Designing a nanobody against an Aspergillaceae PARP catalytic domain-containing protein

The target was a PARP catalytic domain-containing protein from Aspergillaceae, possibly just one domain of it.

Target sequence: MFKSEWKHPKTKGKLVSIYVVKNAKNPRLKLRFHGTQRACMIGNGSLQPCDNIECYLCSILKKGFSTNHANAGSMFGAGIYSSVVSSKADIYSRNHHIRSHAHVLILCGVDAGYSVDMKAAGNPGPCDSVEGLTKAEGGQLEYPETVVYDPARIKPLGLVVYTREGWTPR

Starting nanobody, numbered sequentially along the chain: DVQLQESGGGLVQAGGSLRLSCAASGSIDDFINVGWWRQAPGKEREFVARIEAGEPPILADSVKGRFTISIDSAENTLALQMNRLKPEDTAVYYCFANEFGTYWGQGTQVTVSS

Folding the sequences together gives this model.
Amino acid sequence: MFKSEWKHPKTKGKLVSIYVVKNAKNPRLKLRFHGTQRACMIGNGSLQPCDNIECYLCSILKKGFSTNHANAGSMFGAGIYSSVVSSKADIYSRNHHIRSHAHVLILCGVDAGYSVDMKAAGNPGPCDSVEGLTKAEGGQLEYPETVVYDPARIKPLGLVVYTREGWTPR
Amino acid sequence: DVQLQESGGGLVQAGGSLRLSCAASGSIDDFINVGWWRQAPGKEREFVARIEAGEPPILADSVKGRFTISIDSAENTLALQMNRLKPEDTAVYYCFANEFGTYWGQGTQVTVSS
């Protein structure tokens, strides 16, 4: 899944490990990747979440998703964004003030509910989730996005630890 | 906090061109994505264009072929080149930058007369 869903041609992710943090008990959950800010060494041989307020990844693992860091300027509004495309989620994966060669994505389960397909940016109206359509599907996105607006519809299920070819810590 | 400042708005006749600029207090290349929204009187904000790292720019269908979005890393600015302007392009144009939260500029007025 991770390697087959790395679609961006100018970057290359190399999988190191996959860790299951929670078992998916609901078969309706759709698997997605979520990138966020990582401010600790989680994934470098330890899976213990940290208490650093700047580590949004560990906050999600301990407390679940929230809309506190949602980007209101995003195409489908302030929601929790994820993708089936691992390289799309990688754009949002940030190593913050740490010297790790690894990057970490959250593997998420999404309960989409009533889902609306969106070709263009805008307000979807009443819905439980949005599927942003790609150019190949008649939409504006290069790669697909899934948006939920209720944090209860998206759960962290695991961690994907990987490296980026040619990337070094700063 | 990041501060964004737009410039280059004004009054222009239909068919004319304007170039909007957005200066950032931090490095513009460090944001996840940057772009432009616009808001005409009495309407909701409308997406215009964005640049996201590692991807081609995205433009709204209503401005494709007429508008170009670019980053000048040396000047640390985001630009929107607007050509063949139409009266329906009249709006306040807002620069935005996303990084686990959205930063907005104050907006610059673009008025296209017929």

All structures and binding effects described here were computed, and however plausible, none was measured.

1. Changing phenylalanine 96 to leucine and phenylalanine 100 to glycine, both in the binder's CDR3, made predicted binding weaker. Leu96 sat against target Gly73, which the old ring had only grazed. Phe100, however, had rested against target Thr36, Gln37, Tyr56 and Arg94, and glycine had no side chain to fill that space, the likelier cause of the loss. The starting design remained the baseline.

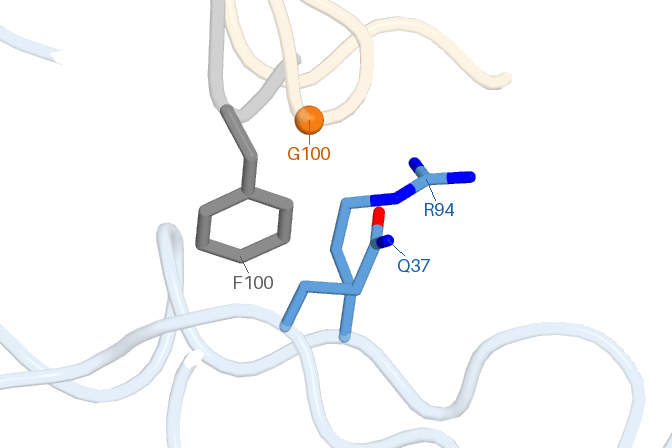
Phenylalanine 100 to glycine near target Gln37 and Arg94, overlaid in the new pose, with the old residue gray, the new one orange and the target blue. These views use one predicted model apiece and draw its polar contacts as dashes; a bond that most other predictions lack is treated as absent in the text.

2. Leucine 59 to asparagine with phenylalanine 100 to glutamine gave a large predicted loss. The binder could not be placed reliably, so its new contacts were unknown. Since Leu59 in CDR2 had only brushed target Gln140, suspicion fell mainly on exchanging the well-packed Phe100 ring for a smaller, polar amide.

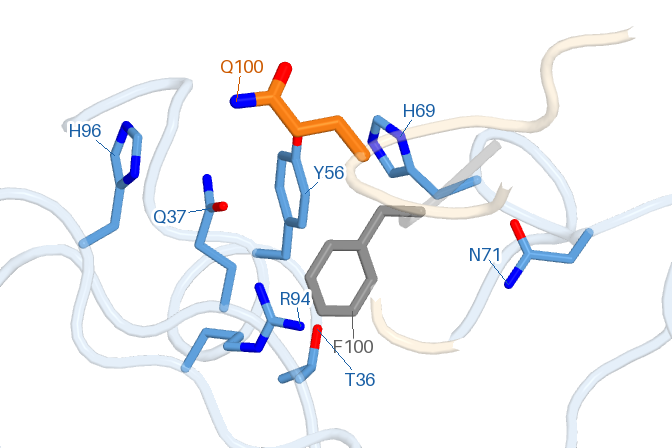
Phenylalanine 100 to glutamine, laid onto the baseline pose near target Thr36, Gln37, Tyr56 and Arg94.

3. The candidate combining phenylalanine 31 to leucine, arginine 50 to aspartate and isoleucine 58 to threonine came out far behind in the prediction, with no trustworthy binding arrangement. In CDR2, Arg50 had touched target Met75 and formed a salt bridge with target Glu145, which aspartate could repel. Binder Ile58 had covered target Met75, Gln140 and Leu141, a largely nonpolar patch less suited to threonine. Either seemed costlier than losing binder Phe31, which hardly reached the target.

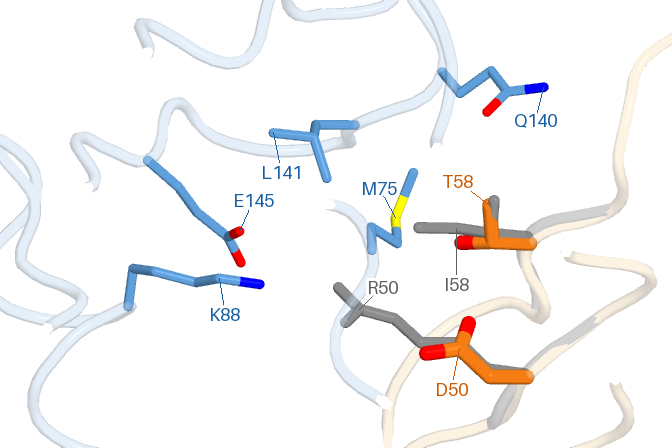
Arginine 50 to aspartate and isoleucine 58 to threonine, laid onto the baseline pose near target Met75, Leu141 and Glu145.

4. Predicted binding was greatly reduced by phenylalanine 100 to glycine, glycine 101 to isoleucine and threonine 102 to serine. No dependable model of the complex emerged. Besides removing the ring, the substitutions altered a hydrogen-bonded stretch of CDR3, where the Gly101 backbone had bonded to target His69 and Asn71, and Thr102 to the target backbone at Ala72 and Gly73. A branched residue in place of glycine may have distorted this loop.

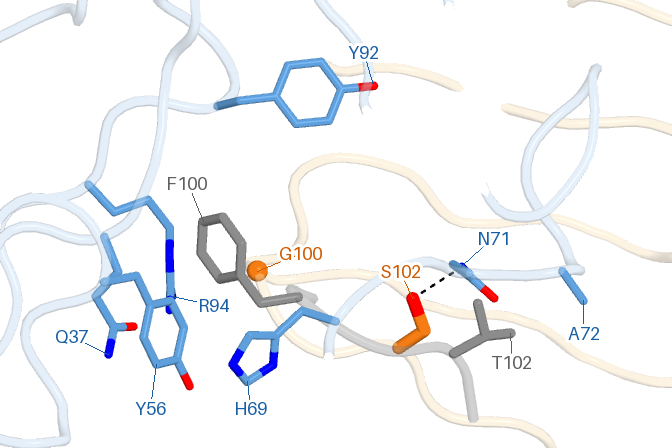
Phenylalanine 100 to glycine and threonine 102 to serine, with target Gln37, Tyr56, Asn71 and Ala72.

5. Glycine 54 to tyrosine, asparagine 98 to tyrosine and phenylalanine 100 to arginine together produced a predicted gain. Where Gly54 in CDR2 had made almost no contact, Tyr54 lay against target Lys10 and Thr11 and hydrogen-bonded to target Arg164. Binder Tyr98 kept the contact with target Asn71 and added target Tyr92. Arg100 held on to target Gln37 and bonded to target His96, giving up the ring's other partners. The two tyrosines plausibly helped by widening the interface, though neither was tested alone. This candidate became the baseline.

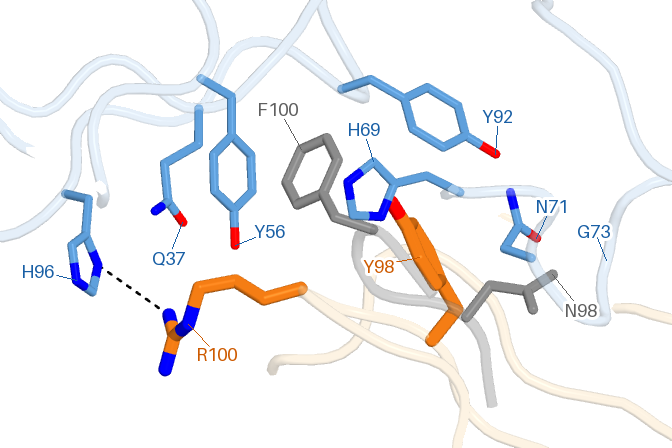
Phenylalanine 100 to arginine and asparagine 98 to tyrosine, with target Gln37, Asn71, Tyr92 and His96.

6. With asparagine 33 to aspartate, proline 56 to asparagine and arginine 100 to phenylalanine, predicted binding was stronger. The restored ring again met target Thr36, Gln37, Tyr56 and Arg94, suggesting a better fit than arginine. Binder Asn56 offered target Glu142 a hydrogen bond, which proline could not donate. Asp33 in CDR1 kept a bond to target Asn71 but lost one to target Tyr92. The credit could not be divided, and all three substitutions were carried forward.

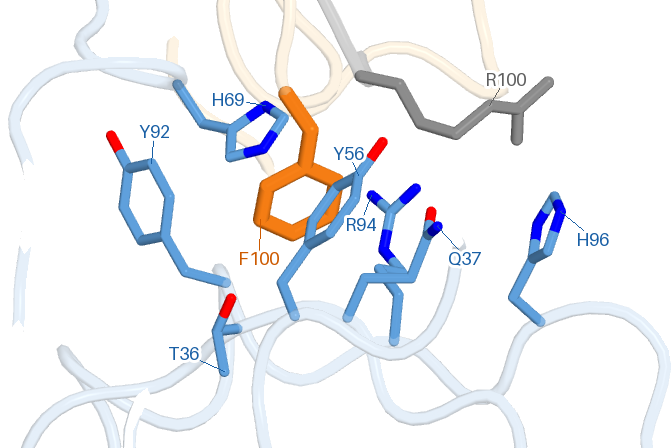
Arginine 100 to phenylalanine among target Thr36, Gln37, Tyr56, Arg94 and His96.

7. Tyrosine 54 to leucine and asparagine 56 to histidine were predicted to destabilize the complex severely. Leu54 found no lasting partner, whereas tyrosine had reached target Thr11 and Arg164. Binder His56 lost the bond to target Glu142, and the intervening Glu55 lost its bond to target His8. This part of CDR2 apparently depended on side chains with the right reach and polar groups.

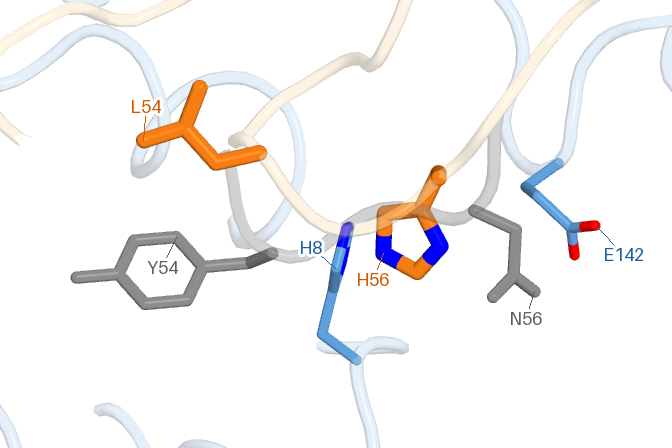
Tyrosine 54 to leucine and asparagine 56 to histidine, overlaid in the new pose near target His8 and Glu142.

8. Changing glutamate 52 to leucine and phenylalanine 96 to tyrosine improved predicted binding. Glu52 in CDR2 had formed a salt bridge with target Lys88 and a hydrogen bond with target Tyr92, but also sat near the negative target Glu145. Leucine instead nestled against target Ile91 and Tyr92, and binder Arg50 regained its salt bridge to Glu145, lost in candidate 6. Binder Tyr96 added a hydrogen bond to the backbone of target Gly73. Reduced repulsion, nonpolar packing and the new hydroxyl may together have outweighed the lost bonds. Both substitutions entered the baseline.

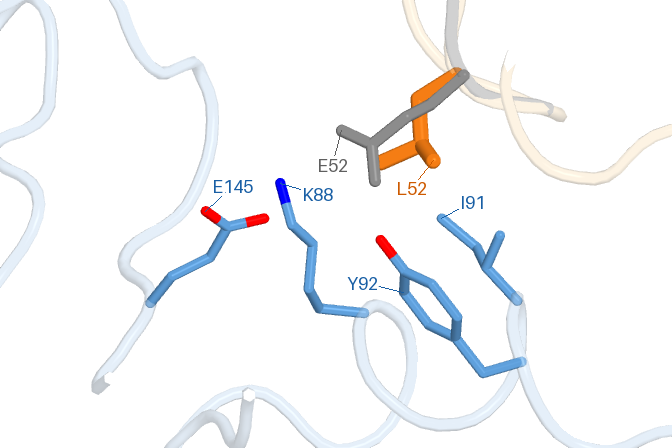
Glutamate 52 to leucine beside target Lys88, Ile91, Tyr92 and Glu145.

9. A large predicted loss followed isoleucine 32 to tryptophan and tyrosine 98 to histidine. Trp32 in CDR1 kept target Tyr92 and Arg94 and added Ile91, so its contacts did not explain the result. Binder His98 bonded to target Asn71 but lacked tyrosine's contact with Tyr92 and its bond to the target His69 backbone. The bridge from binder Arg50 to target Glu145 also disappeared, and these losses may have dominated.

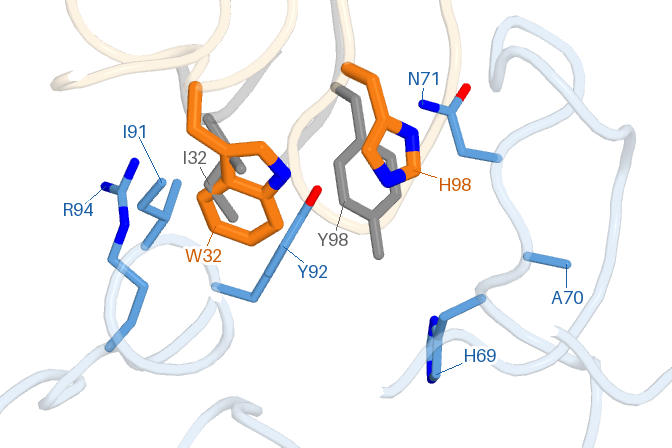
Tyrosine 98 to histidine and isoleucine 32 to tryptophan, with target His69, Asn71, Ile91 and Tyr92.

10. Aspartate 33 to serine with glutamate 99 to asparagine reduced predicted binding. Binder Asp33 had hydrogen-bonded to target Asn71, and binder Glu99 had paired with the positive target Arg94. The shorter, neutral replacements scarcely reached those partners, suggesting that at least one of these interactions mattered.

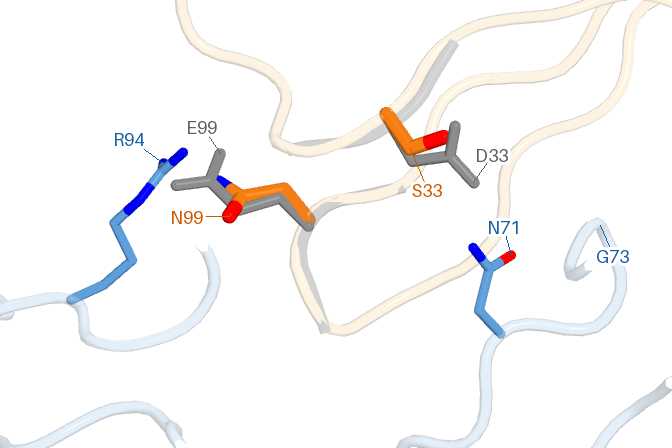
Glutamate 99 to asparagine and aspartate 33 to serine, with target Asn71, Gly73 and Arg94.

11. The candidate with alanine 53 to methionine and tyrosine 96 to asparagine came out behind in the prediction. Met53 in CDR2 made only glancing contacts despite its size. Binder Asn96 seemed too short to replace tyrosine's packing and hydrogen bond at target Gly73. In the binder's framework, Trp37 also lost its bond to Gly73, and Phe47 lost its packing with target Met75.

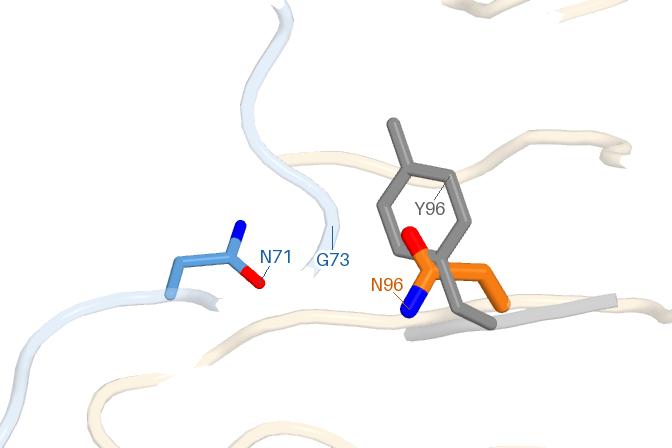
Tyrosine 96 to asparagine beside target Asn71 and Gly73.

12. After leucine 52 to tyrosine, tyrosine 98 to serine and phenylalanine 100 to glutamine, predicted binding was far weaker. The binder's position was too uncertain to assign contacts. Two CDR3 rings that had covered target residues including Tyr56, Asn71 and Tyr92 were removed at once, probably a heavy cost. Binder Tyr52 may also have crowded leucine's place beside target Ile91.

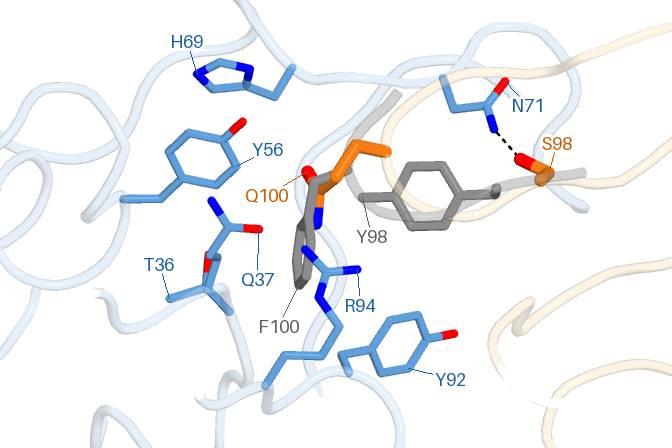
Phenylalanine 100 to glutamine and tyrosine 98 to serine, with target Tyr56, His69, Asn71 and Tyr92.

13. Asparagine 56 to proline, tyrosine 96 to phenylalanine and tyrosine 98 to asparagine, all returns to starting residues, gave a predicted loss. Each position still touched the target, but their hydrogen bonds to target Glu142, Gly73 and His69, respectively, were gone, as was position 98's contact with target Tyr92. New bonds, including one from binder Asn98 to target Ser74, apparently did not compensate.

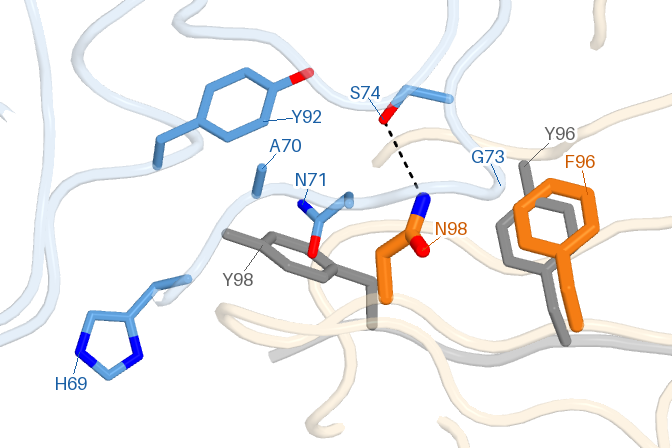
Tyrosine 98 to asparagine and tyrosine 96 to phenylalanine, with target His69, Gly73, Ser74 and Tyr92.

14. Aspartate 30 to glutamate, isoleucine 32 to serine and threonine 102 to asparagine sharply reduced predicted binding. Binder position 30 lost its backbone bond to target Arg94. Yet Ser32 formed hydrogen bonds with target Ile91 and Arg94, and binder Asn102 with target Ala70 and Ala72. Such bonds largely replace bonds to water, and may not have repaid the loss of isoleucine's nonpolar bulk or of framework contacts with target Gly73 and Met75.

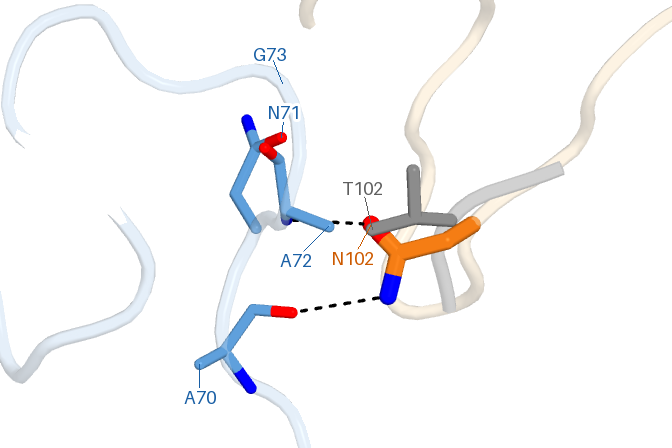
Threonine 102 to asparagine beside target Ala70, Asn71, Ala72 and Gly73.

15. Leucine 52 to glutamate, alanine 53 to proline and asparagine 56 to proline were predicted to destabilize the complex. Binder Glu52 recovered its salt bridge with target Lys88, but again lay near target Glu145. Binder Pro53 leaned on target Ile91, while Pro56 gave up the hydrogen bonds to target Glu142. The result agreed with candidates 6 and 8 in pointing to leucine at 52 and asparagine at 56, without isolating either.

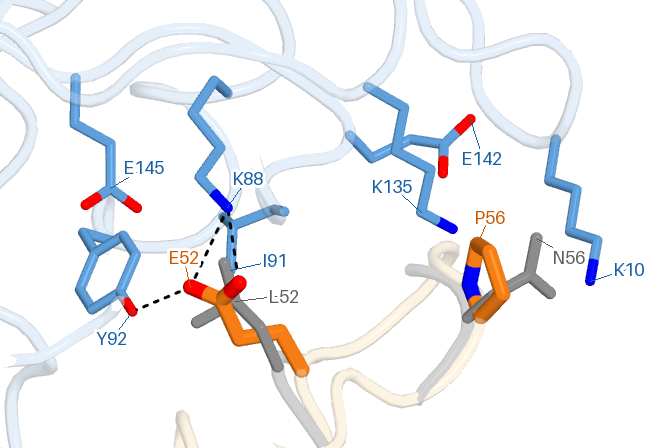
Leucine 52 to glutamate and asparagine 56 to proline, with target Lys88, Tyr92, Glu142 and Glu145.

16. Changing tyrosine 54 to phenylalanine and threonine 102 to valine left predicted binding weaker. Each substitution roughly preserved shape while removing a hydroxyl. Binder Phe54 still touched target Thr11 but lost the bond to target Arg164, and Val102 lost the bonds to target Asn71 and Ala72. One or both hydroxyls probably mattered, although binder Arg50 also lost contacts. The baseline was kept.

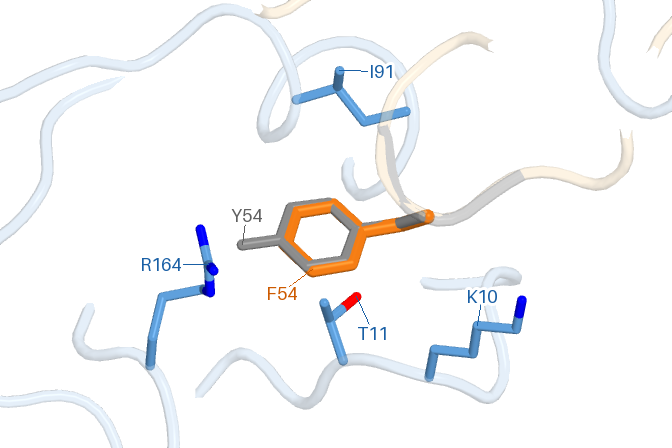
Tyrosine 54 to phenylalanine near target Lys10, Thr11 and Arg164.

The best design overall was candidate 8, with far stronger predicted binding than the start. It carried asparagine 33 to aspartate, glutamate 52 to leucine, glycine 54 to tyrosine, proline 56 to asparagine, phenylalanine 96 to tyrosine and asparagine 98 to tyrosine, and its interface was modelled with confidence.

Its sequence: DVQLQESGGGLVQAGGSLRLSCAASGSIDDFIDVGWWRQAPGKEREFVARILAYENPILADSVKGRFTISIDSAENTLALQMNRLKPEDTAVYYCYAYEFGTYWGQGTQVTVSS

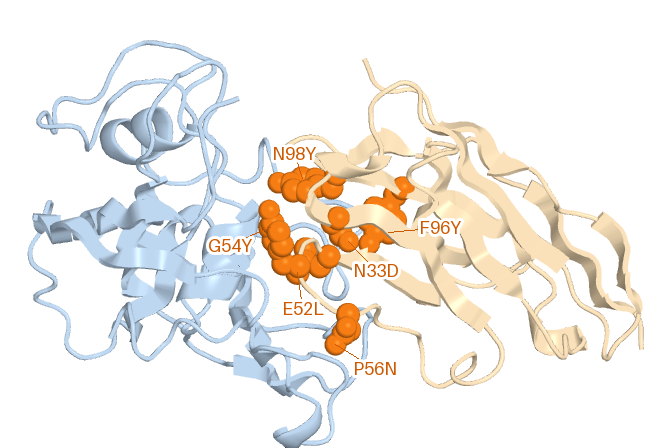
The whole final complex, with the target pale blue, the binder pale orange and side chains that differ from the start as orange spheres.

The predictions favored a CDR3 rich in aromatic rings, although every preference was inferred from substitutions made in groups. Phenylalanine at 100 suited the site formed by target Thr36, Gln37, Tyr56, His69 and Arg94. Tyrosines at 96 and 98, threonine at 102 and, from CDR1, aspartate at 33 supplied hydrogen bonds to the target loop from His69 to Gly73, while glutamate at 99 paired with target Arg94.

Elsewhere on the binder, the predictions favored medium-sized nonpolar side chains at 32 and 52 against target Tyr92, tyrosine at 54 to reach target Arg164, and asparagine at 56 for target Glu142. They also favored keeping Arg50 opposite target Glu145 and Ile58 over target Met75, with the unaltered framework residues Trp37, Phe47 and Trp104 adding contact. They disfavored candidates that shrank the CDR3 rings, removed bonded hydroxyls, put an acidic side chain near target Glu145 or replaced nonpolar bulk with small polar groups.